# A minibinder against a bacterial serpin

The target is a bacterial serpin, a member of proteinase inhibitor family I4. Its binding site combines an exposed aromatic patch with several lysines and arginines. All structures and binding effects described here are computed rather than measured, and may be mistaken.

Target sequence: MKYIPIIAMALAIGVQAQPAKPVTPAQVNHKYLKAFPKATEGKTRYVIVLPDKTRAEEGAFKVELIVGRMMDTDGVNRMFIGGKLEAKPLKGWGFTYYEAQLGPAASTLIGVPPGTPPVHKFVQGPSQLIRYNSRIPIVVYVSKGAEVRYRIWSATPETKKAAKN

Starting binder, 80 residues: DDDDDDNDEYQDRVVDLLDVMELVRKKAAASGSEGLSPAARKLLDPAEKILEGDDPSFLREELKSITDDELRQLLRELSQ

The predicted pose of the binder on its target:
């Protein structure tokens, strides 16, 4: 008998009924998601459910939360979107949620040769490095047309001493 | 002392309390309330109330009346 402690990455793909249009993020669920209100008119609610980790494990990770928009760009200039991304507590529950307001796009001013084809890409707006907390969902409210992306950061577990000078 | 650090602590305590409440409900459903300690039994009414999901304001008062040690002890008792 072989013991393999399989920490199953339960990729719960709950998408079954697929009409002609794509299945959207609404299939993501979490037991505490009911605490978070639905998006108001003109807004979209995005939900991220992180893989479970113990509190001790979570200390080695951070989540980079990024709000932005797909846009046509010239492919030469760096573009970014202004605005803010704010953490707020839910009344009563105290769970953190996020609101973003995107400002205007800005770019560098490098000359672009005539006939350069446009590049359609994600242009980053406001971002925030937040705590890895797998016990609650990450809930972000943004204006329609905006997208939410994220990246996991991890640290090596060992620290090193600085040299005394 | 940053206010953001205080909210993280409150949020963590809320999650712990909700986990205890879920375990209390499950144990009561499986074995009846007689099997619960006096501390766990006091949480039956709040545990049912939170299922309604309409007004979580009572959570702050519950957390004022329970220490972190008591909360941790309940988690141990109910989780085995």
């Amino acid at each position: 008998m072989k013991y393999i402690p399989i920490i199953a990455m339960a990729l719960a793909i709950g998408v079954q009924a697929q009409p002609a249009k794509p299945v959207t993020p609404a299939q993501v669920n979490h037991k505490y998601l009911k605490a978070f209100p639905k998006a108001t008119e003109g807004k979209t609610r995005y939900v991220i459910v992180l893989p479970d980790k113990t509190r001790a494990e979570e200390g080695a990770f951070k989540v980079e939360l990024i709000v932005g928009r797909m846009m046509d760009t010239d492919g030469v200039n760096r573009m970014f979107i202004g605005g803010k991304l704010e953490a707020k507590p839910l009344k009563g529950w105290g769970f953190t949620y996020y609101e973003a307001q995107l400002g205007p796009a800005a770019s560098t001013l490098i000359g672009v040769p005539p006939g350069t084809p446009p590049v359609h890409k994600f242009v980053q707006g406001p971002s925030q490095l937040i705590r890895y907390n797998s016990r609650i969902p990450i809930v972000v409210y943004v204006s329609k047309g905006a997208e939410v992306r994220y990246r996991i950061w991890s640290a090596t577990p060992e620290t090193k001493k600085a040299a005394k000078n | 002392d940053d206010d953001d650090d205080d909210n993280d602590e409150y949020q963590d305590r809320v999650v712990d309390l909700l986990d205890v409440m879920e375990l209390v409900r499950k144990k009561a459903a499986a074995s009846g309330s007689e099997g619960l300690s006096p501390a766990a039994r006091k949480l039956l009414d709040p545990a049912e109330k939170i299922l309604e999901g309409d007004d979580p304001s009572f959570l702050r008062e519950e957390l004022k009346s329970i220490t972190d040690d008591e909360l941790r002890q309940l988690l141990r008792e109910l989780s085995q």

The aromatic patch consists of target Y32, W93 and F95. Helix 1 of the binder lays V14, V15 and L18 across it, while I50 in helix 2 and P56 and L59 in helix 3 gather around target W93. Binder Q11 rests against target F95 and I136 and hydrogen-bonds to the backbone of target T96. Salt bridges flank these contacts: binder D12 pairs with target R55 and R131, and binder D19 and E22 pair with target K31.

Each mutant is made from the incumbent, the best design so far, and every swap is in the binder.

## The aromatic patch and the neighbouring arginines

The pair V15I and P56N is a predicted loss for binding, so the starting design stays the incumbent. Binder V15 touches target Y32, F95 and R135, whereas isoleucine leaves both rings and lies against R135 and I136. Binder Q11 and V14 also lose touch with target F95. In helix 3, N56 keeps the proline's contacts and adds a hydrogen bond to the backbone of target G92. Poorer coverage of the aromatic patch may be the cost, although neither swap is tested alone.

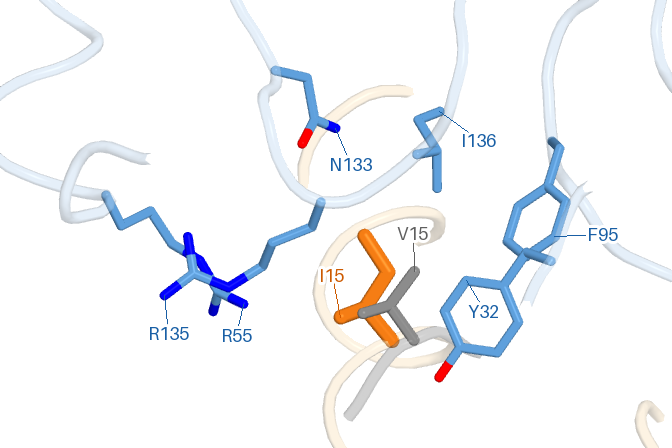
V15I near target Y32, F95, R135 and I136, with the old side chain in gray, the new one in orange and target residues in blue. Here and below, any dashes link polar atoms that lie close in one sampled model; the discussion ignores those that don't recur across predictions.

Modelled binding by the Y10F, V14L and P56Y mutant trails that of the incumbent. Binder F10 still meets target G94, L14 reaches G94 as well as F95, and Y56 trades target G92 for K34 while staying on W93. The binder shifts on the site, and its V15 comes away from target Y32. The larger side chains at 14 and 56 may fit only by displacing their surroundings.

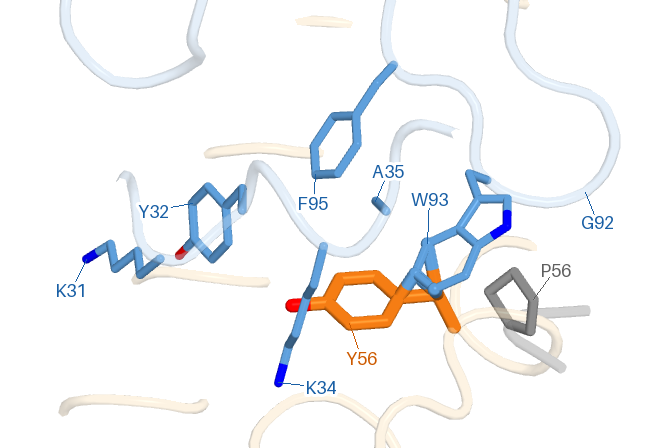
P56Y with nearby target residues including K34, G92 and W93.

For Q11M, D12Q and D19F together, predicted affinity decreases sharply. The mutant cannot be placed reliably on the target, so only the old contacts offer clues. Methionine cannot make the glutamine side chain's hydrogen bond to target T96, and the other two swaps remove acids that pair with target R55, R131 and K31. Losing polar anchors on both sides of the patch is a plausible cause.

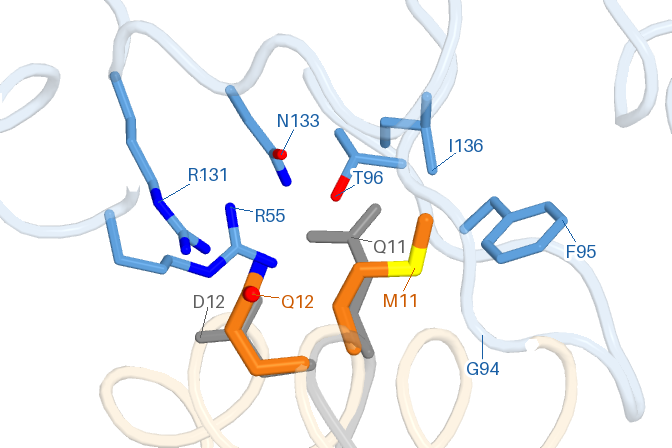
Q11M and D12Q laid onto the incumbent's pose, near target R55, T96 and R131.

The mutant carrying D8E and L51V is classed as affinity-preserving in the prediction, and is not carried forward. The longer E8 settles against target R131, which aspartate only grazes, and V51 gives up a marginal contact with target K34. Binder Q11 moves its hydrogen bonding from target T96 to N133 and the G94 backbone, and binder V14 leaves target F95. These small rearrangements appear to be tolerated.

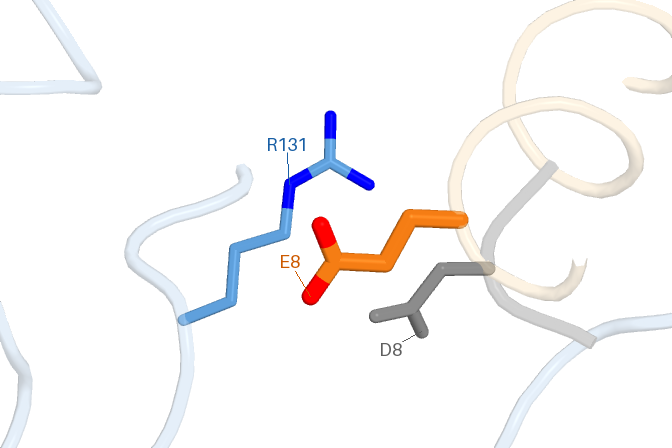
D8E beside target R131.

With Q11R, V14R and L18G in place, binding is expected to be far weaker than for the incumbent. No dependable bound structure emerges. Binder L18 normally touches target Y32, W93 and F95, and glycine both removes that side chain and tends to loosen a helix. The new arginines also bring positive charge to an already basic site, so any of the three swaps could contribute.

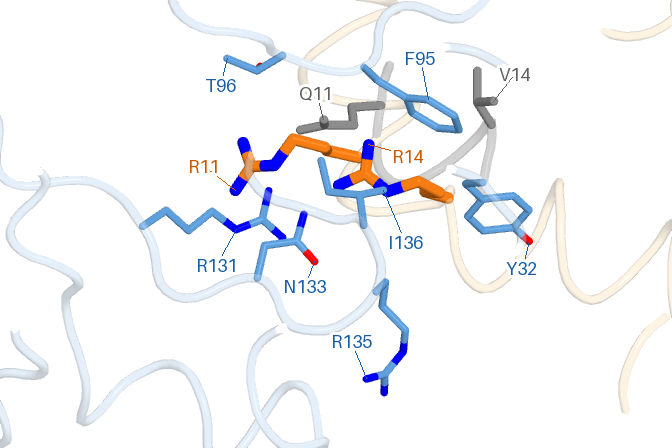
Q11R and V14R superimposed on the incumbent's pose, with target F95, R131, R135 and I136.

Combining L18E with D19W is a large computed loss for binding, and again leaves the binder's position uncertain. Glutamate would put a charge among the target's aromatic rings, where shedding water is costly. Tryptophan replaces a small acid that pairs with target K31 and hydrogen-bonds to target Y32. The surface seems to suit the original order, with a hydrophobic residue at 18 and an acid at 19.

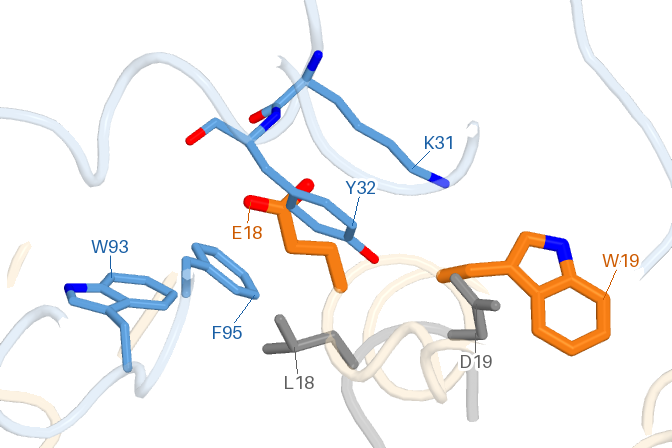
L18E and D19W laid onto the incumbent's pose, beside target K31, Y32, W93 and F95.

## Around target K31 and W93

Predicted binding by the E22D, P56E and L59K mutant falls short of the incumbent's. Binder D22 keeps the salt bridge to target K31, but E56 makes no lasting contact and K59 only brushes target G92. Helix 3 thus lets go of target W93. The likeliest reading is that charged side chains, which favor water, are poor replacements for the nonpolar pair covering this tryptophan.

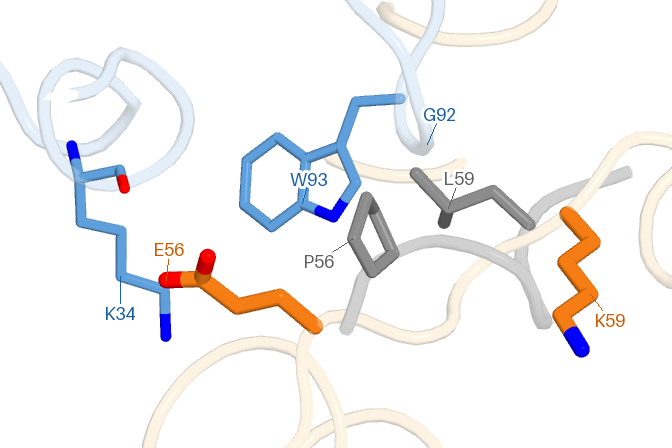
P56E and L59K near target K34, G92 and W93, with the old binder laid onto the new pose.

The computed affinity of the Q11N, E22V and L51Q mutant decreases. Binder N11 hydrogen-bonds to both the backbone and side chain of target T96, but no longer lies against F95. Valine at 22 cannot pair with target K31, and binder Q51 finds no steady partner. Elsewhere, binder L18 leaves target F95 and binder D19 loses its hydrogen bond to target Y32. The cost may be spread along helix 1.

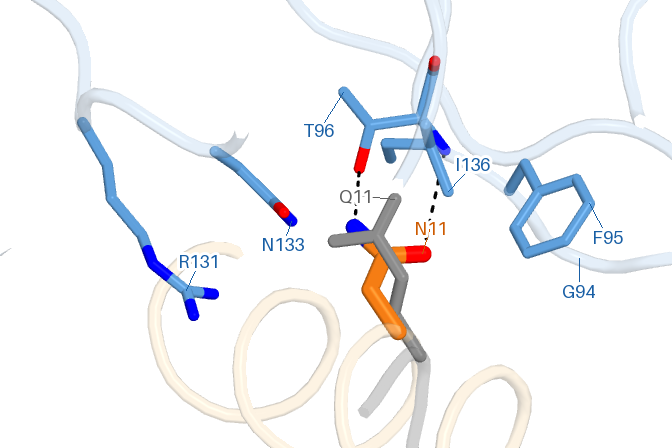
Q11N among target F95, T96, N133 and I136.

The prediction marks E22A, I50L and L51F together as affinity-lowering. Helix 2 gains contacts: L50 stays on target W93 and adds a backbone hydrogen bond to target K34, while F51 reaches target Y32. Alanine at 22, however, gives up the salt bridge to target K31. The previous mutant also lacks this acid, which suggests that it matters.

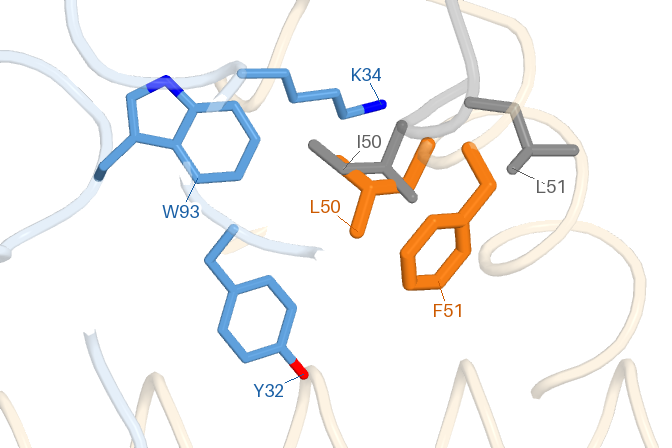
I50L and L51F beside target Y32, K34 and W93.

With L18K and E22Y in place, modelled binding is weaker than for the incumbent. The lysine still lies along target Y32 and W93, probably through its hydrocarbon stem, but misses F95. Binder Y22 only skims target K31. Thinner packing and the missing salt bridge are both reasonable explanations, and this mutant cannot separate them.

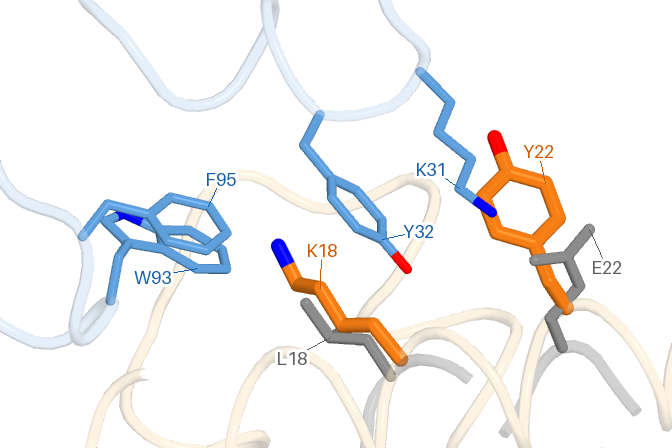
L18K and E22Y with target K31, Y32, W93 and F95.

The pair E22D and L59I is a predicted gain for binding, and this mutant becomes the incumbent. Both positions keep their roles, with D22 paired to target K31 and I59 against target W93. The backbone of binder L18 gains a hydrogen bond to target Y32. Binder Q11 switches from target T96 to G94 and N133 and, like binder V14, leaves target F95.

The contacts do not clearly explain the gain, though a closer fit of similar side chains is possible. Since E22D also appears in the earlier mutant with P56E and L59K, this result strengthens the suspicion that the charges in helix 3 cause that loss.

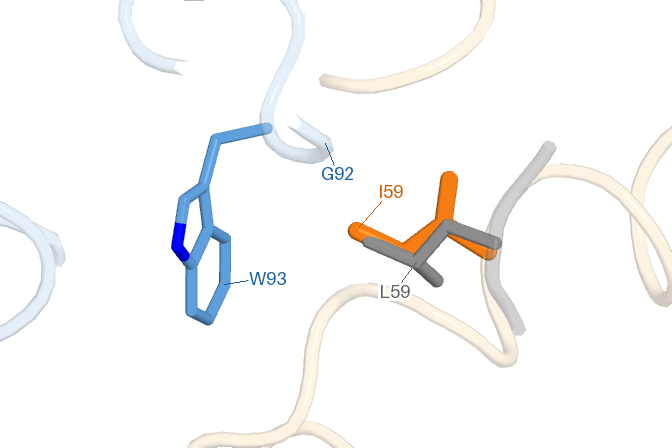
L59I next to target G92 and W93.

## The strand at target T96 and the basic rim

Computed binding by the D6T, Q11E and R72A mutant surpasses that of the incumbent, and all three swaps are carried forward. In the binder's N-terminal loop, D6 hardly reaches target P89, whereas threonine nestles against target A87, K88, P89 and T96. Binder E11 exchanges the glutamine's hydrogen bonds to target G94 and N133 for bonds to the backbone and side chain of T96. It also touches target F95 and I136 and forms a salt bridge with R131, which a neutral amide cannot do.

Position 72, in binder helix 4, has no stable target contact before or after. The new packing at 6 and the charge pair at 11 are therefore the likelier contributors, in unknown proportions.

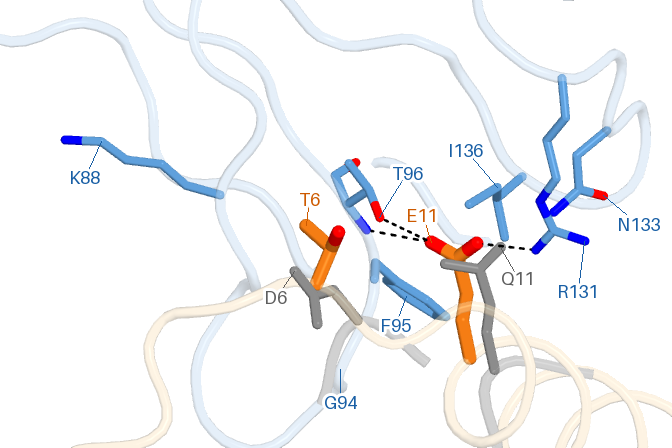
Q11E and D6T with target K88, F95, T96, R131 and I136.

For D12E, V15P and L51F together, expected affinity drops steeply against this new incumbent, and the modelling settles on no trustworthy arrangement. Proline is the main suspect, because it lacks the backbone NH that a helix needs and would interrupt helix 1 where V15 meets target F95 and R135. The longer acid at 12 might also disturb the pairing with target R55 and R131. Binder L51 bonds to target K34 through its backbone, so the effect of that swap is harder to judge.

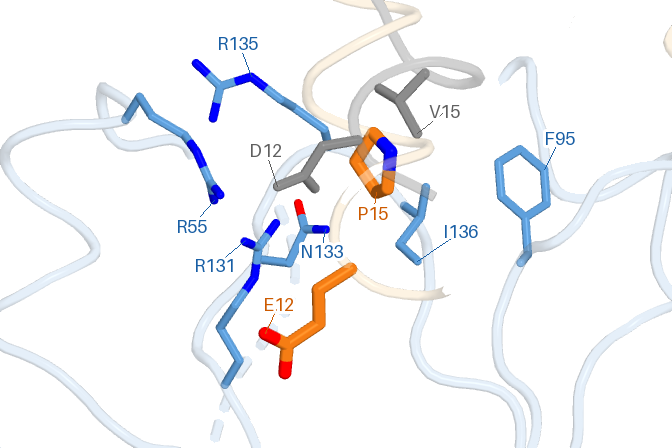
V15P and D12E near target R55, F95, R131 and R135.

The mutant with D12Y, D19E and I50E is predicted to be strongly affinity-lowering. Its placement is too uncertain for new contacts to be read. Tyrosine removes the charge that binder D12 offers to target R55 and R131, and glutamate at 50 replaces a hydrophobic partner of target W93. Both look more disruptive than lengthening the acid at 19, though that is an inference from chemistry.

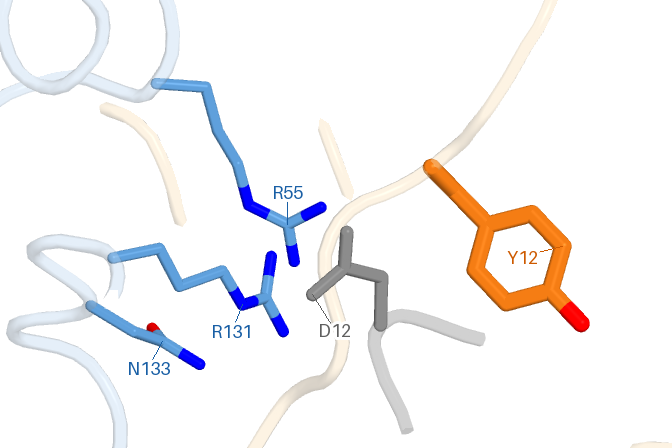
D12Y superimposed on the incumbent's pose, beside target R55, R131 and N133.

With D19E and K49R in place, predicted binding is weaker than for the incumbent. Binder E19 keeps the salt bridge to target K31 but loses the aspartate's hydrogen bonds to target Y32. Farther away, binder T6 lifts off target A87, K88 and P89, although binder N7 gains a hydrogen bond to target T96. Neither residue at 49 holds a target contact, so the extra length at 19 is the more probable cause.

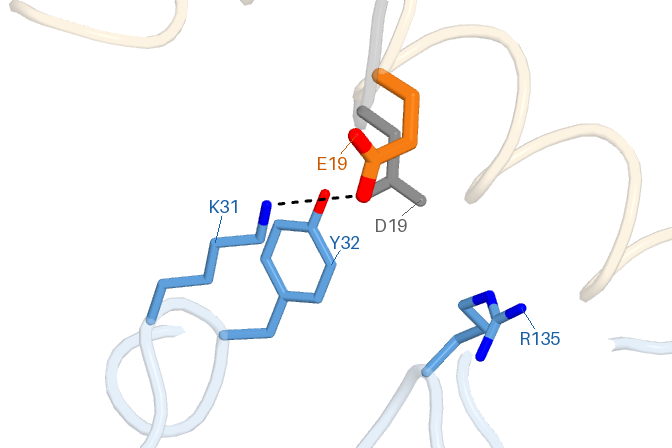
D19E with target K31, Y32 and R135.

The pair D54G and E61D makes no appreciable difference to modelled binding, and the incumbent stays. Binder D54, in a loop, lies against target K34 and forms a salt bridge with it, while glycine merely grazes target W93. Position 61 in helix 3 does not engage the target in either form. The K34 salt bridge seems dispensable, perhaps because an exposed charge pair gains little over contact with water.

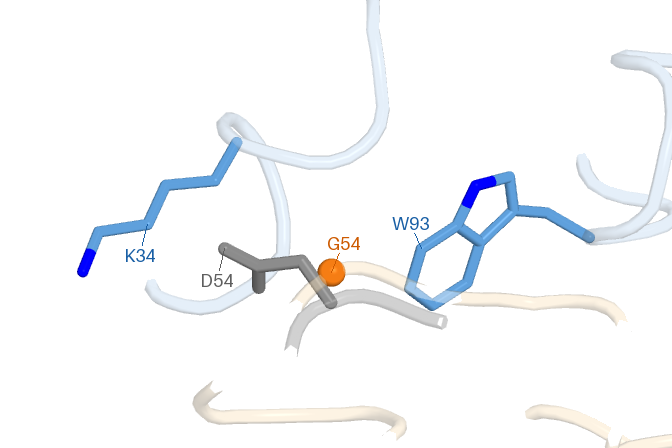
D54G near target K34 and W93.

Predicted binding by the E11K and D12N mutant lags far behind the incumbent's. Binder K11 retains a hydrogen bond to target T96, but N12 scarcely reaches target R55 and R131, and the salt bridges from both positions disappear. The binder shifts, and its T6 loses target A87, K88 and T96. Removing two acids and adding a positive charge beside the target's arginines probably turns local attraction into repulsion.

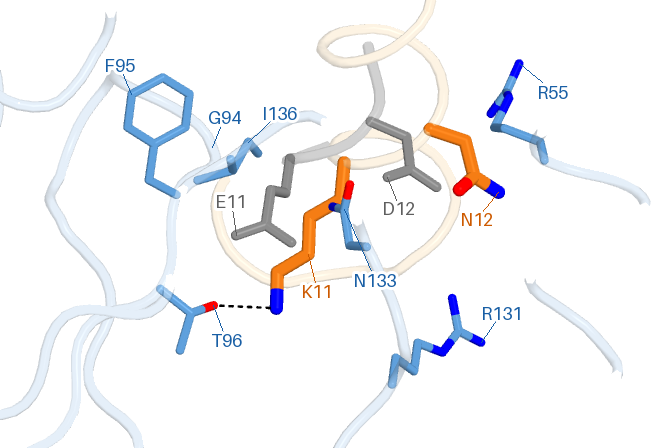
E11K and D12N among target R55, T96, R131 and I136.

## The whole interface

The best design overall carries D6T, Q11E, E22D, L59I and R72A. It is predicted to bind far better than the starting design, and its interface is modelled with confidence.

Final sequence: DDDDDTNDEYEDRVVDLLDVMDLVRKKAAASGSEGLSPAARKLLDPAEKILEGDDPSFIREELKSITDDELAQLLRELSQ

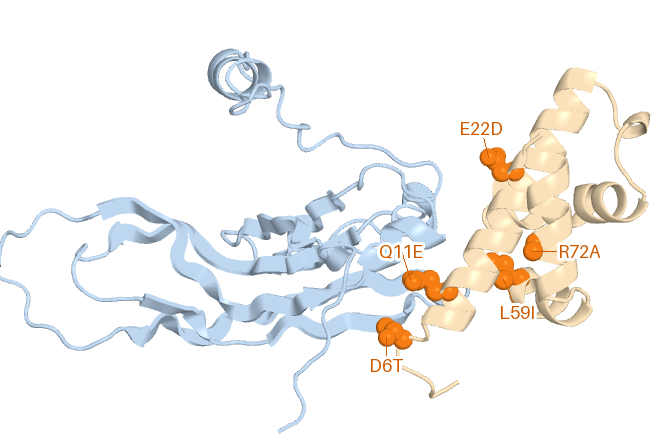
The final complex, with the target in pale blue, the binder in pale orange and side chains that differ from the start as orange spheres.

The predictions favor a nonpolar centre with acids on either side. Binder V15 and L18 cover the target's aromatic patch, and binder I50, P56 and I59 surround target W93. On one side, binder E11 and D12 engage target R131, T96 and R55, supported by salt bridges from binder D8 and D16, while the small, neutral T6 rests on the target's strands. On the other, the short acids D19 and D22 pair with target K31, and D19 also hydrogen-bonds to target Y32. Binder positions 8, 51, 54 and 61 tolerate at least some change.

Because the swaps come in groups, preferences at single positions remain inferences. Taken together, the predictions favor keeping the acids at binder 11, 12, 19 and 22, and avoiding positive charge near the target's arginines. They also favor keeping charged side chains out of binder 18, 50, 56 and 59, and keeping proline and glycine out of the binding stretch of helix 1.